Designing an antibody against a bacterial glycoside hydrolase domain

The binder, an antibody Fv, covers a surface of loops and short stretches of strand on a bacterial protein containing a glycoside hydrolase family 13 N-terminal domain. All structures and binding effects here come from computation, not experiment.

Target: MSSNVTIGSSAPLGATVQPSGVNFSVYSKNVSLVELLLFDSEDDIKPARVIALDAQKNRTYHYWHVLVPGLEPGQLYGFRATGEFNPKQGLRGRRAAVRPG

Starting design: VH: EVQLVESGPALVKPTQTLTLTCSFSGFSLSTSSVDVSWIRQPPGKALEWLALIYDSGGKKYITYSSSLKTRLTISKDTSKSQVVLTMTNMDPVDTATYYCARDIDEDSDAGPGLDLWGRGTLVTVSS VL: QPVLTQPPSASGTPGQRVTISCSGSSSNINEMPVSWYQQVPGTAPKLLIYGNDERPSGVPDRFSGSKSATSASLAISGLQSEDEADYYCAAMDLGENPTVVFGGGTKLTVL

Co-folded model of the target and the binder:
Amino acid sequence: MSSNVTIGSSAPLGATVQPSGVNFSVYSKNVSLVELLLFDSEDDIKPARVIALDAQKNRTYHYWHVLVPGLEPGQLYGFRATGEFNPKQGLRGRRAAVRPG
Amino acid sequence: EVQLVESGPALVKPTQTLTLTCSFSGFSLSTSSVDVSWIRQPPGKALEWLALIYDSGGKKYITYSSSLKTRLTISKDTSKSQVVLTMTNMDPVDTATYYCARDIDEDSDAGPGLDLWGRGTLVTVSS
Amino acid sequence: QPVLTQPPSASGTPGQRVTISCSGSSSNINEMPVSWYQQVPGTAPKLLIYGNDERPSGVPDRFSGSKSATSASLAISGLQSEDEADYYCAAMDLGENPTVVFGGGTKLTVL
């Protein structure tokens, strides 16, 4: 199955359905790592998949972005970030669902 | 307490190059990463953004106003806690108060905002 | 011309609620967060709202922001005489290079 991700676009923010997959973008400043978290169910505490974003390829200004093929509308997702100067790990924004295109 | 102060000449002749310095106090650019914008405001007119210098992925990046990009240069001197803007070929229409401002440093996905501004420095361009 | 369009003036009486609009496009307000600034004449601008609707510490909750499509709005409830100032919206405009764009400003008069 296609598990490869591509760079995506910094806009729009959130999750956007496109012909080639779902584009994700989140604003996060003063962080060294952002991870896209994909969940199977609203009740799941642990993500089913974690996609680490590359600070060199997947960041424009402070917008972190990635295009993930093979996702459907209704996919649950969230973001997790690691601080640059204080390496605490924390969720960014609320868990959300990919809206229909 | 963190402060920004703009400094530079109050009077510039047409065609000269303007150099403005934004000095930080209350923290050090050598130990903190901060995004800095320059903004100007002609007397009685709207705010106009000029330039931004920011850090991303361990590298420094710069973006300029599209209409002014050929005349602007911004740099950061971390050892002096200063950000410097130069603007070439000054003209009387460039008469304005020039501000430096930093981007908000809160843990949030809410986006950017200029939460700390210098007091501004008036630059008059006249023969 | 400013990329973001604001009415040049607005007015209200003490205690009223006033709103100030900011009209942009798909390359800025529709997709990017909006910030709002207050400028009392003779002073530097002060951040009121960032991230469309977030208030920095020290800004009273009678200031609120909202956004719908390509338009953003600043609301001031319980209007006070010290709210008489110029108000600016701003956002990133994303193209090949990200830039910042400001609205033309709105002069608020408290009658």
């Amino acid at each position: 199955m296609s598990s490869n991700v591509t760079i995506g676009s910094s806009a729009p923010l959130g999750a956007t359905v496109q012909p080639s997959g779902v584009n994700f973008s989140v604003y996060s400043k003063n962080v060294s790592l952002v991870e896209l978290l994909l969940f199977d169910s609203e009740d799941d505490i642990k993500p089913a998949r974690v996609i680490a974003l590359d600070a060199q390829k997947n960041r424009t200004y402070h917008y972190w972005h990635v295009l993930v093929p093979g996702l459907e509308p209704g996919q649950l997702y969230g973001f997790r970030a690691t601080g640059e100067f204080n390496p605490k790990q924390g969720l960014r924004g609320r868990r959300a669902a990919v809206r229909p295109g | 307490e963190v402060q920004l102060v703009e400094s530079g000449p109050a009077l510039v002749k047409p065609t000269q190059t303007l150099t403005l310095t934004c000095s930080f106090s209350g923290f050090s650019l050598s130990t903190s990463s901060v995004d800095v914008s320059w903004i100007r405001q002609p007397p009685g007119k709207a705010l106009e953004w000029l330039a931004l210098i920011y850090d991303s992925g361990g590298k420094k990046y710069i973006t300029y106003s599209s209409s002014l990009k050929t005349r602007l240069t911004i740099s950061k001197d971390t050892s002096k806690s200063q950000v410097v803007l130069t603007m070439t070929n000054m003209d009387p229409v460039d008469t304005a108060t020039y501000y430096c401002a930093r981007d908000i440093d809160e843990d949030s996905d809410a986006g950017p905002g200029l939460d700390l501004w210098g007091r501004g420095t008036l630059v008059t361009v006249s023969s | 011309q400013p990329v973001l369009t604001q009415p040049p003036s607005a007015s209200g009486t003490p205690g009223q609620r006033v709103t100030i609009s900011c009209s942009g496009s798909s390359s800025n307000i529709n997709e990017m967060p909006v910030s709002w600034y207050q400028q009392v004449p003779g002073t530097a601008p002060k951040l009121l709202i960032y991230g469309n609707d977030e208030r920095p510490s020290g800004v009273p909750d009678r200031f609120s922001g909202s956004k719908s499509a390509t338009s953003a709005s600043l609301a001031i409830s319980g209007l006070q005489s010290e709210d008489e100032a110029d108000y600016y919206c701003a956002a990133m405009d994303l193209g090949e290079n990200p830039t910042v764009v400001f609205g033309g400003g709105t002069k608020l008069t408290v009658l």

Numbering runs sequentially along each chain. Binder residues carry VH or VL, and unprefixed residues are the target's.

Q: VL N28, in CDR-L1, has no steady target contact. Would VL N28D make a stronger or weaker candidate?

A: Stronger, by prediction, and it is kept. The aspartate makes no steady contact either. VH D35 gains a hydrogen bond to Y61 while VH D107 loses its salt bridge to R92, so any benefit seems indirect.

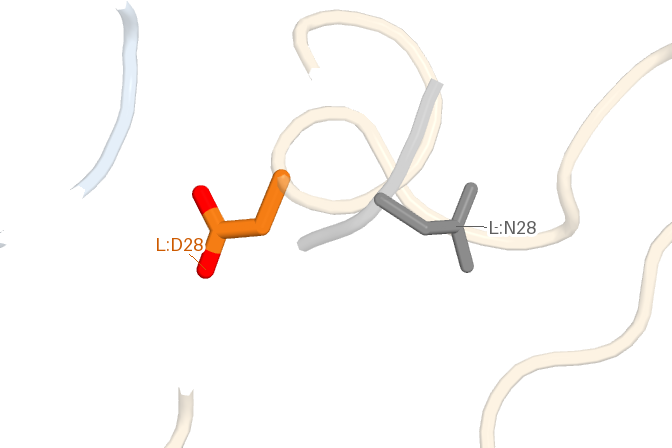
VL N28D, with no target residue nearby; close-ups show old side chains gray, new ones orange and target residues blue. Only one of the repeated predictions is pictured each time, with dashes for its possible hydrogen bonds; a bond that most other predictions lack is treated as absent in the text.

Q: In CDR-L3, VL G95 has no steady contact and VL P98 rests against T60 and Y61. Is VL G95A with P98I a gain or a loss?

A: A predicted gain, and both carry forward. The isoleucine keeps the proline's partners and the alanine finds none. Loop shape may matter, but neither swap can be credited alone.

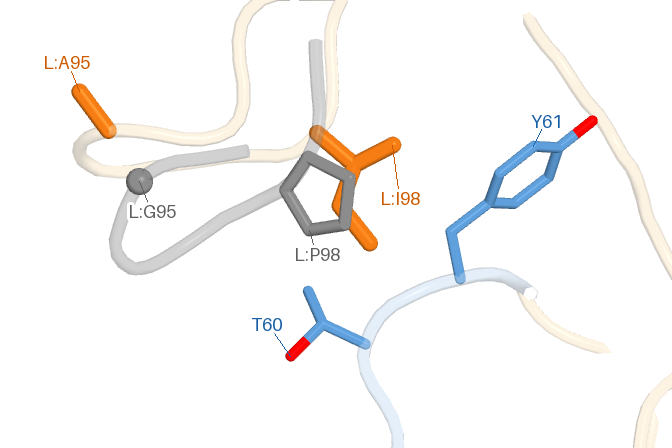
VL G95A and P98I, with T60 and Y61.

Q: VL L94, in CDR-L3, lies against T60 and Y63. True or false: VL L94I would outperform the best design so far.

A: False, it is predicted to underperform and is dropped. Isoleucine keeps Y63 but trades T60 for S10. Branching nearer the backbone may fit this pose less well.

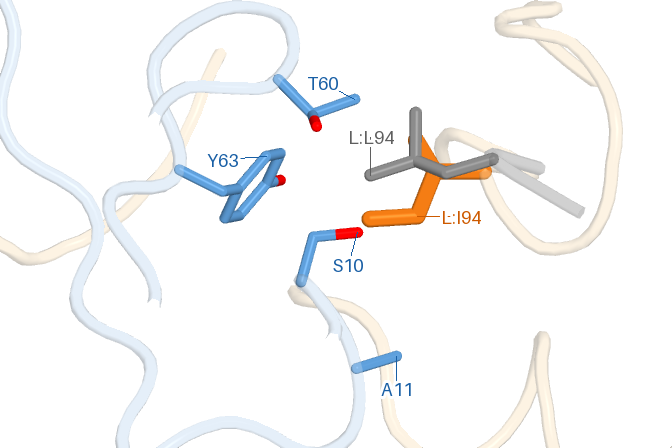
VL L94I, with S10, T60 and Y63.

Q: The backbone of VH G58 (CDR-H2) hydrogen-bonds to E84, and VL E31 (CDR-L1) touches P12. VL L94 meets T60 and Y63, and VL I98 meets T60 and Y61. Is VH G58E with VL E31R, L94I and I98V stronger or weaker?

A: Stronger in the model, and all four are kept. The pose shifts. VL R31 adds a hydrogen bond to the L13 backbone, VL I94 meets A11 and Y63, VL V98 meets Y61 and Y63, and VH E58 only grazes Q56. VH D35 and VH Y54 now press against H62. A swap that hurts alone can thus belong to a better combination.

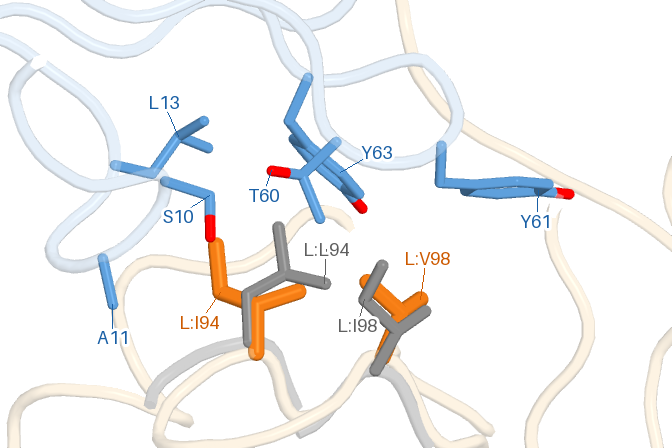
VL L94I and I98V, with A11, T60, Y61 and Y63.

Q: VH D35 (CDR-H1) forms a salt bridge with K29 and hydrogen bonds with Y61 and H62. In CDR-H3, VH D105 grazes N30 and VH P112 touches Y27. VL I94 meets A11 and Y63. Are VH D35I, D105E and P112H with VL I94K a gain or a loss?

A: A large predicted loss, so the set is discarded. No reliable binding pose emerges. Isoleucine cannot replace the aspartate's polar bonds, which makes it one suspect among four.

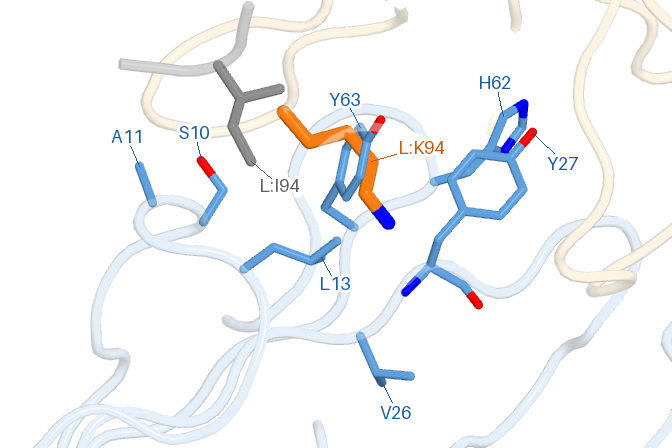
VL I94K laid onto the earlier pose, with A11, L13 and Y63.

Q: VH K59 (CDR-H2) lies against the like-charged R59. In CDR-H3, VH D103 pairs with K29 and VH D109 touches R92. VL R31 holds P12 and L13. True or false: VH K59R, D103L and D109Q with VL R31K would come out ahead.

A: False, the prediction is far worse and the set is dropped. The model cannot place this binder with confidence. Removing an acid that pairs with K29 may contribute.

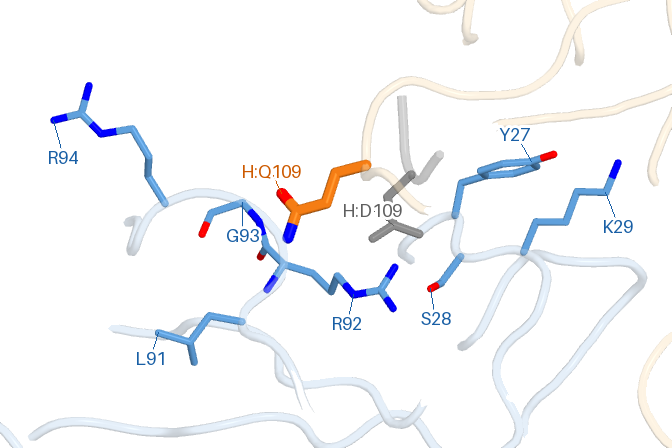
VH D109Q laid onto the earlier pose, with Y27, K29 and R92.

Q: VH D105 only brushes N30. Is VH D105P stronger or weaker?

A: Much weaker, as computed, and it is not kept. Its backbone hydrogen-bonds to N30, but the pose shifts, parting VH Y54 from H62 and both VH D35 and VH Y61 from the target's Y61 ring. The aspartate may help shape CDR-H3.

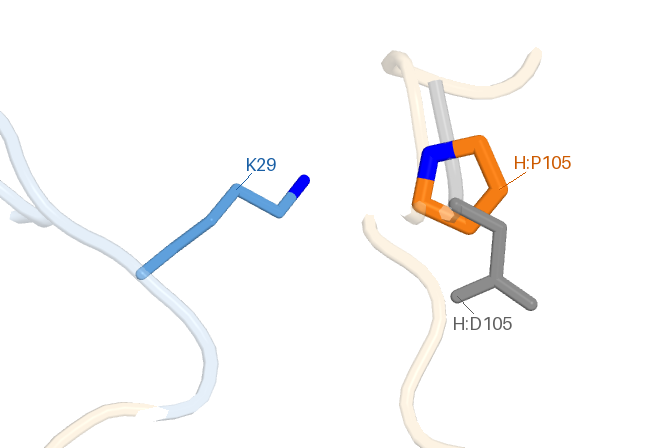
VH D105P, with K29.

Q: In CDR-H2, VH L52 touches Y61, VH K59 touches R59, and VH Y61 covers the target's T60 and Y61. VH D107 (CDR-H3) grazes N30. Are VH L52Y, K59Q, Y61T and D107N a gain or a loss?

A: A large modelled loss, and all are dropped. The first three make hydrogen bonds to H62, the V31 backbone and R59, respectively, while the asparagine has no steady partner. VH D35 loses its bonds to Y61 and H62, which the new ones apparently cannot replace.

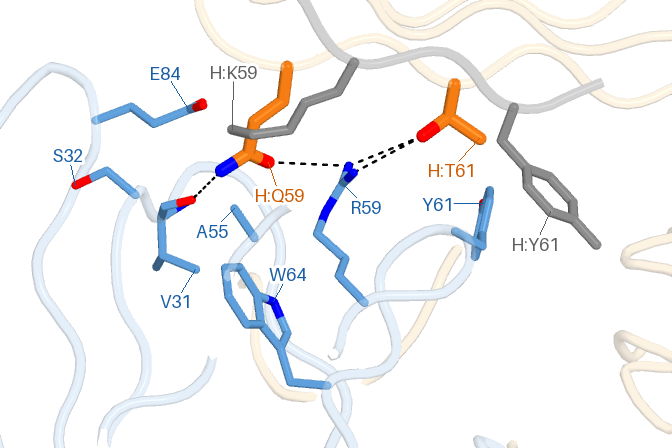
VH K59Q and Y61T, with V31, R59 and Y61.

Q: VH D105 still just skims N30. True or false: VH D105S would outperform the best design so far.

A: False, it is expected to do far worse and is dropped. Like proline, serine gains a backbone bond to N30, while VH Y54 leaves H62 and VH Y61 leaves the target's Y61. This points to a role for the aspartate itself, beyond direct contact.

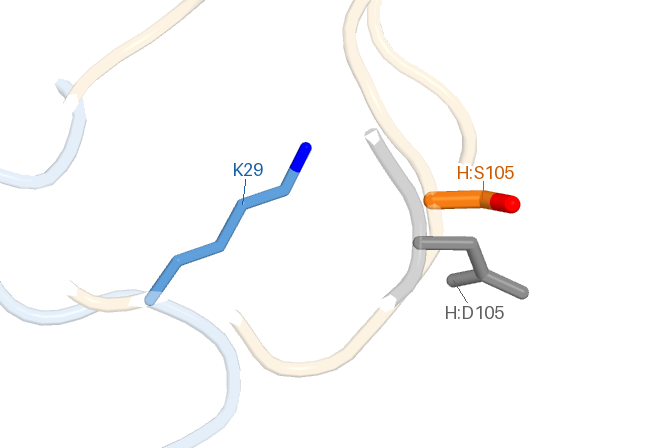
VH D105S, with K29.

Q: VH D109 touches R92, and VL E96 (CDR-L3) has no steady contact. VL I94 meets A11 and Y63, and VL V98 meets Y61 and Y63. Is VH D109G with VL I94L, E96G and V98I stronger or weaker?

A: Weaker, by prediction, so none is kept. Both larger-group contacts with T60 return at VL 94 and 98, but the pose shifts and packing against H62 is lost. The glycines make little contact and may loosen their loops.

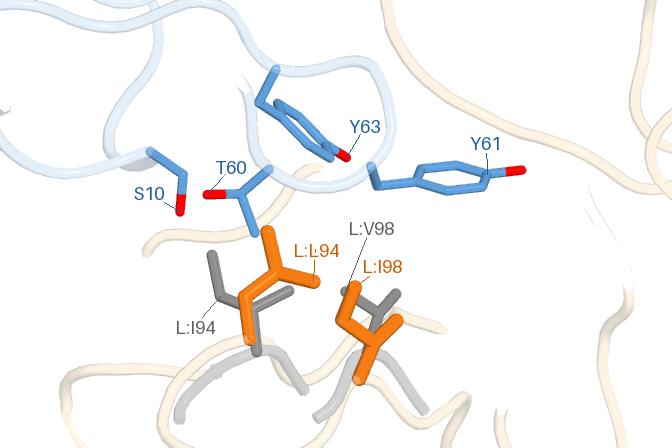
VL I94L and V98I, with T60, Y61 and Y63.

Q: VL M92, in CDR-L3, rests against Y61. Is VL M92L a gain or a loss?

A: A large predicted loss, and methionine stays. Leucine still touches Y61, but VH contacts with Y61 and H62 thin out. Perhaps flexible, unbranched methionine fits beside the ring without disturbing its neighbours.

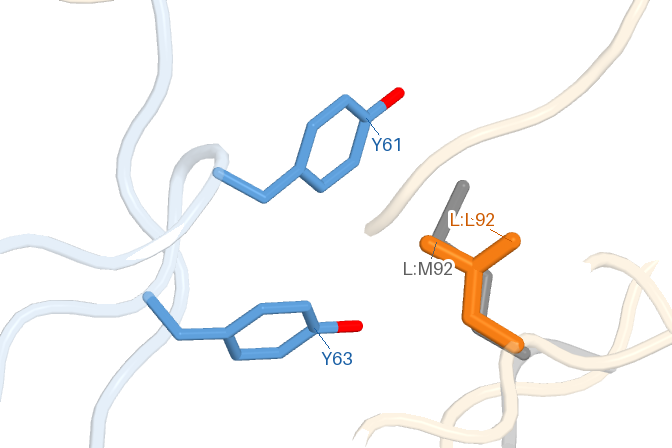
VL M92L, with Y61 and Y63.

Q: VH D103 and the backbone of VH I104 both bind K29, VH D109 touches R92, and VL P33 (CDR-L1) grazes L13. True or false: VH D103G, I104L and D109E with VL P33E would come out ahead.

A: False, the set is computed to fall far behind and is discarded. In a shifted pose, VL E33 hydrogen-bonds to Y63 and VH E109 to the G93 backbone. Both CDR-H3 links to K29 vanish, probably at a greater cost.

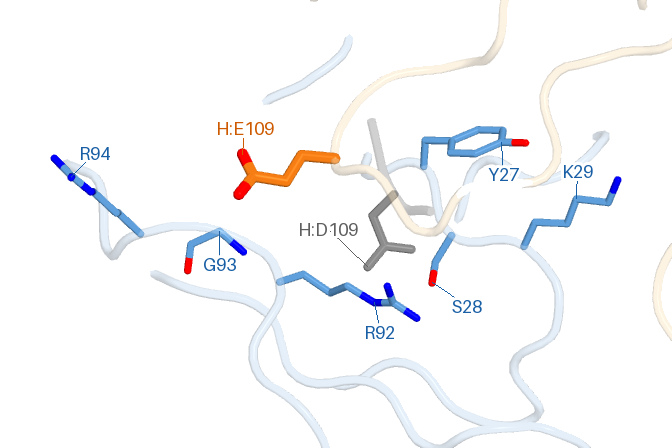
VH D109E, with K29, R92 and G93.

Q: VH K59 sits against R59, and VL V98 against Y61 and Y63. Is VH K59R with VL V98I stronger or weaker?

A: Neither; it is predicted to be about equivalent and is not adopted. The arginine moves to Q56, and the isoleucine adds T60. Both swaps preserve side-chain character, which may explain the tie.

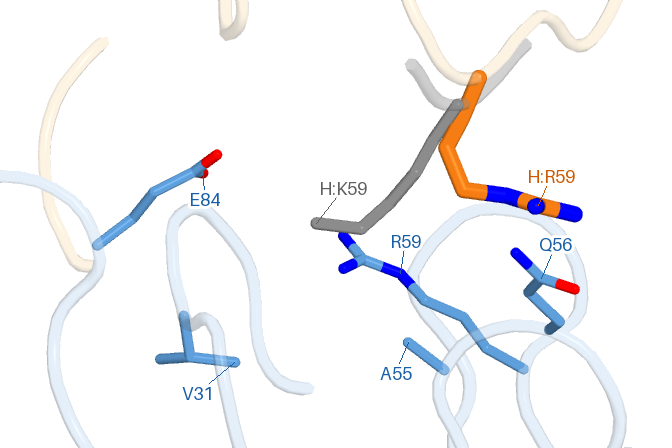
VH K59R, with Q56 and R59.

Q: VH E106 (CDR-H3) grazes N30, VH D109 touches R92, VL R31 holds P12 and L13, and VL I94 meets A11 and Y63. Are VH E106S and D109E with VL R31F and I94V a gain or a loss?

A: A large loss in the model, so they are dropped. The serine makes little contact, the glutamate bonds to the G93 backbone, and the valine's backbone bonds to S10. Phenylalanine keeps P12 but cannot supply arginine's bond to L13, one possible cost.

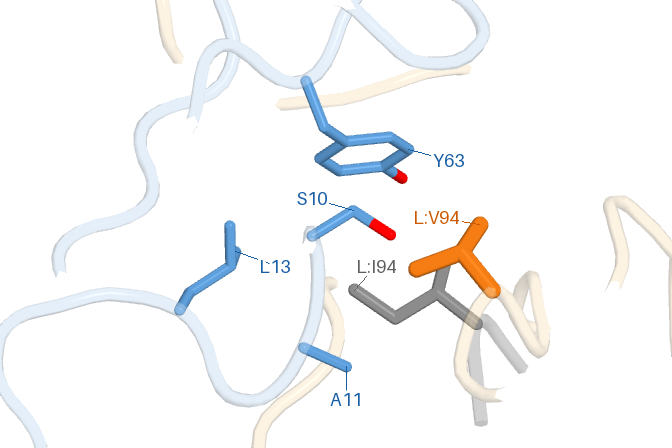
VL I94V, with S10, A11 and Y63.

Q: VH D103 pairs with K29, and VL R31 holds P12 and L13. True or false: VH D103E with VL R31L would outperform the best design so far.

A: False, it is predicted to underperform and is dropped. The glutamate loses the salt bridge despite keeping the charge, which suggests that length matters. The leucine keeps P12 but loses the bond to L13.

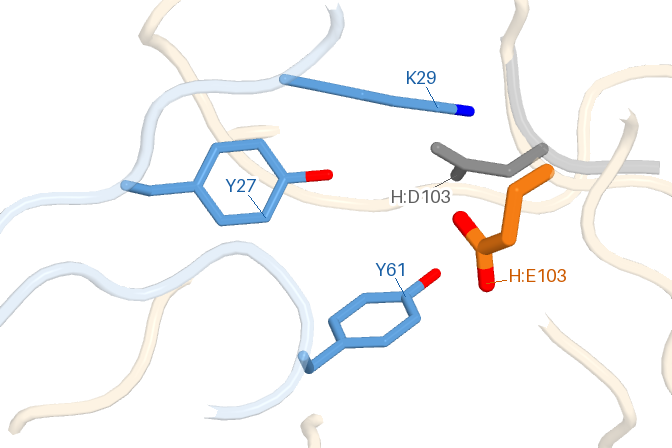
VH D103E, with Y27, K29 and Y61.

Q: VH E106 and VH D107 graze N30, VH P112 touches Y27, and VL I94 meets A11 and Y63. Is VH E106R, D107S and P112Y with VL I94S stronger or weaker?

A: Far weaker, as modelled, and the set is discarded. VH R106 and VH S107 find no steady partner, and the tyrosine meets Y61 instead of Y27. VL S94 hydrogen-bonds to S10 but gives up nonpolar contact with Y63, a plausible part of the loss.

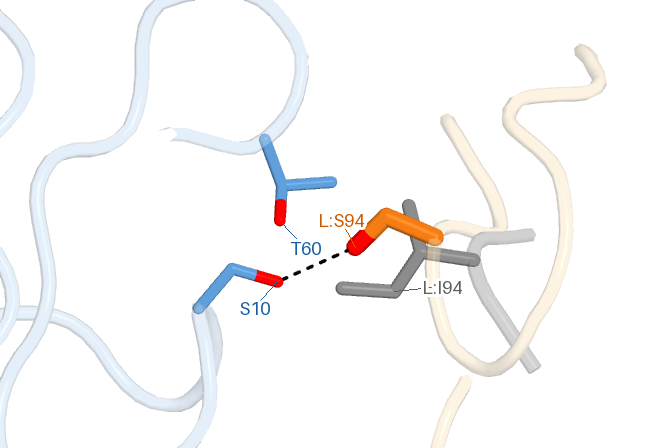
VL I94S, with S10 and T60.

The best design overall is the fourth, carrying VH G58E and VL N28D, E31R, L94I, G95A and P98V. It is predicted to bind far better than the start, with moderate confidence in its interface.

Final design: VH: EVQLVESGPALVKPTQTLTLTCSFSGFSLSTSSVDVSWIRQPPGKALEWLALIYDSGEKKYITYSSSLKTRLTISKDTSKSQVVLTMTNMDPVDTATYYCARDIDEDSDAGPGLDLWGRGTLVTVSS VL: QPVLTQPPSASGTPGQRVTISCSGSSSDINRMPVSWYQQVPGTAPKLLIYGNDERPSGVPDRFSGSKSATSASLAISGLQSEDEADYYCAAMDIAENVTVVFGGGTKLTVL

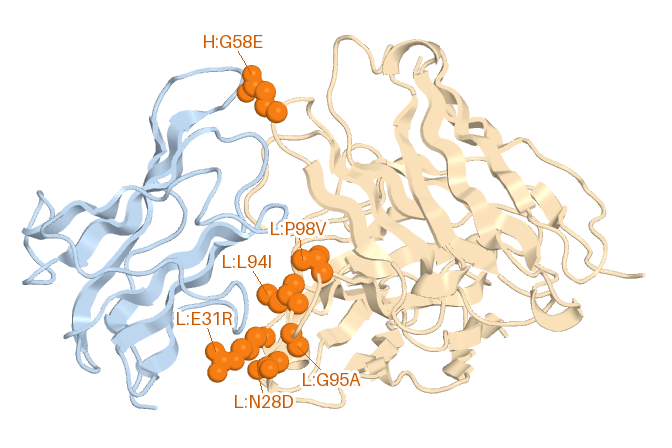
The final complex, with the target pale blue, the binder pale orange and changed side chains as orange spheres.

The predictions favor short acids at VH 35 and 103 to pair with K29, with VH D35 also hydrogen-bonding to Y61 and H62. They favor surrounding Y61, H62 and Y63 with aromatic and nonpolar side chains: VH L52, Y54 and Y61, and VL M32, M92, I94 and V98. Arginine at VL 31 appears to suit the L13 backbone, though it is never tested alone.

The clearest things to avoid are leucine at VL 92 and proline or serine at VH 105, each a large predicted loss by itself. More tentatively, the predictions disfavor buying peripheral hydrogen bonds at the expense of the K29 salt bridges or the packing around Y61 and H62.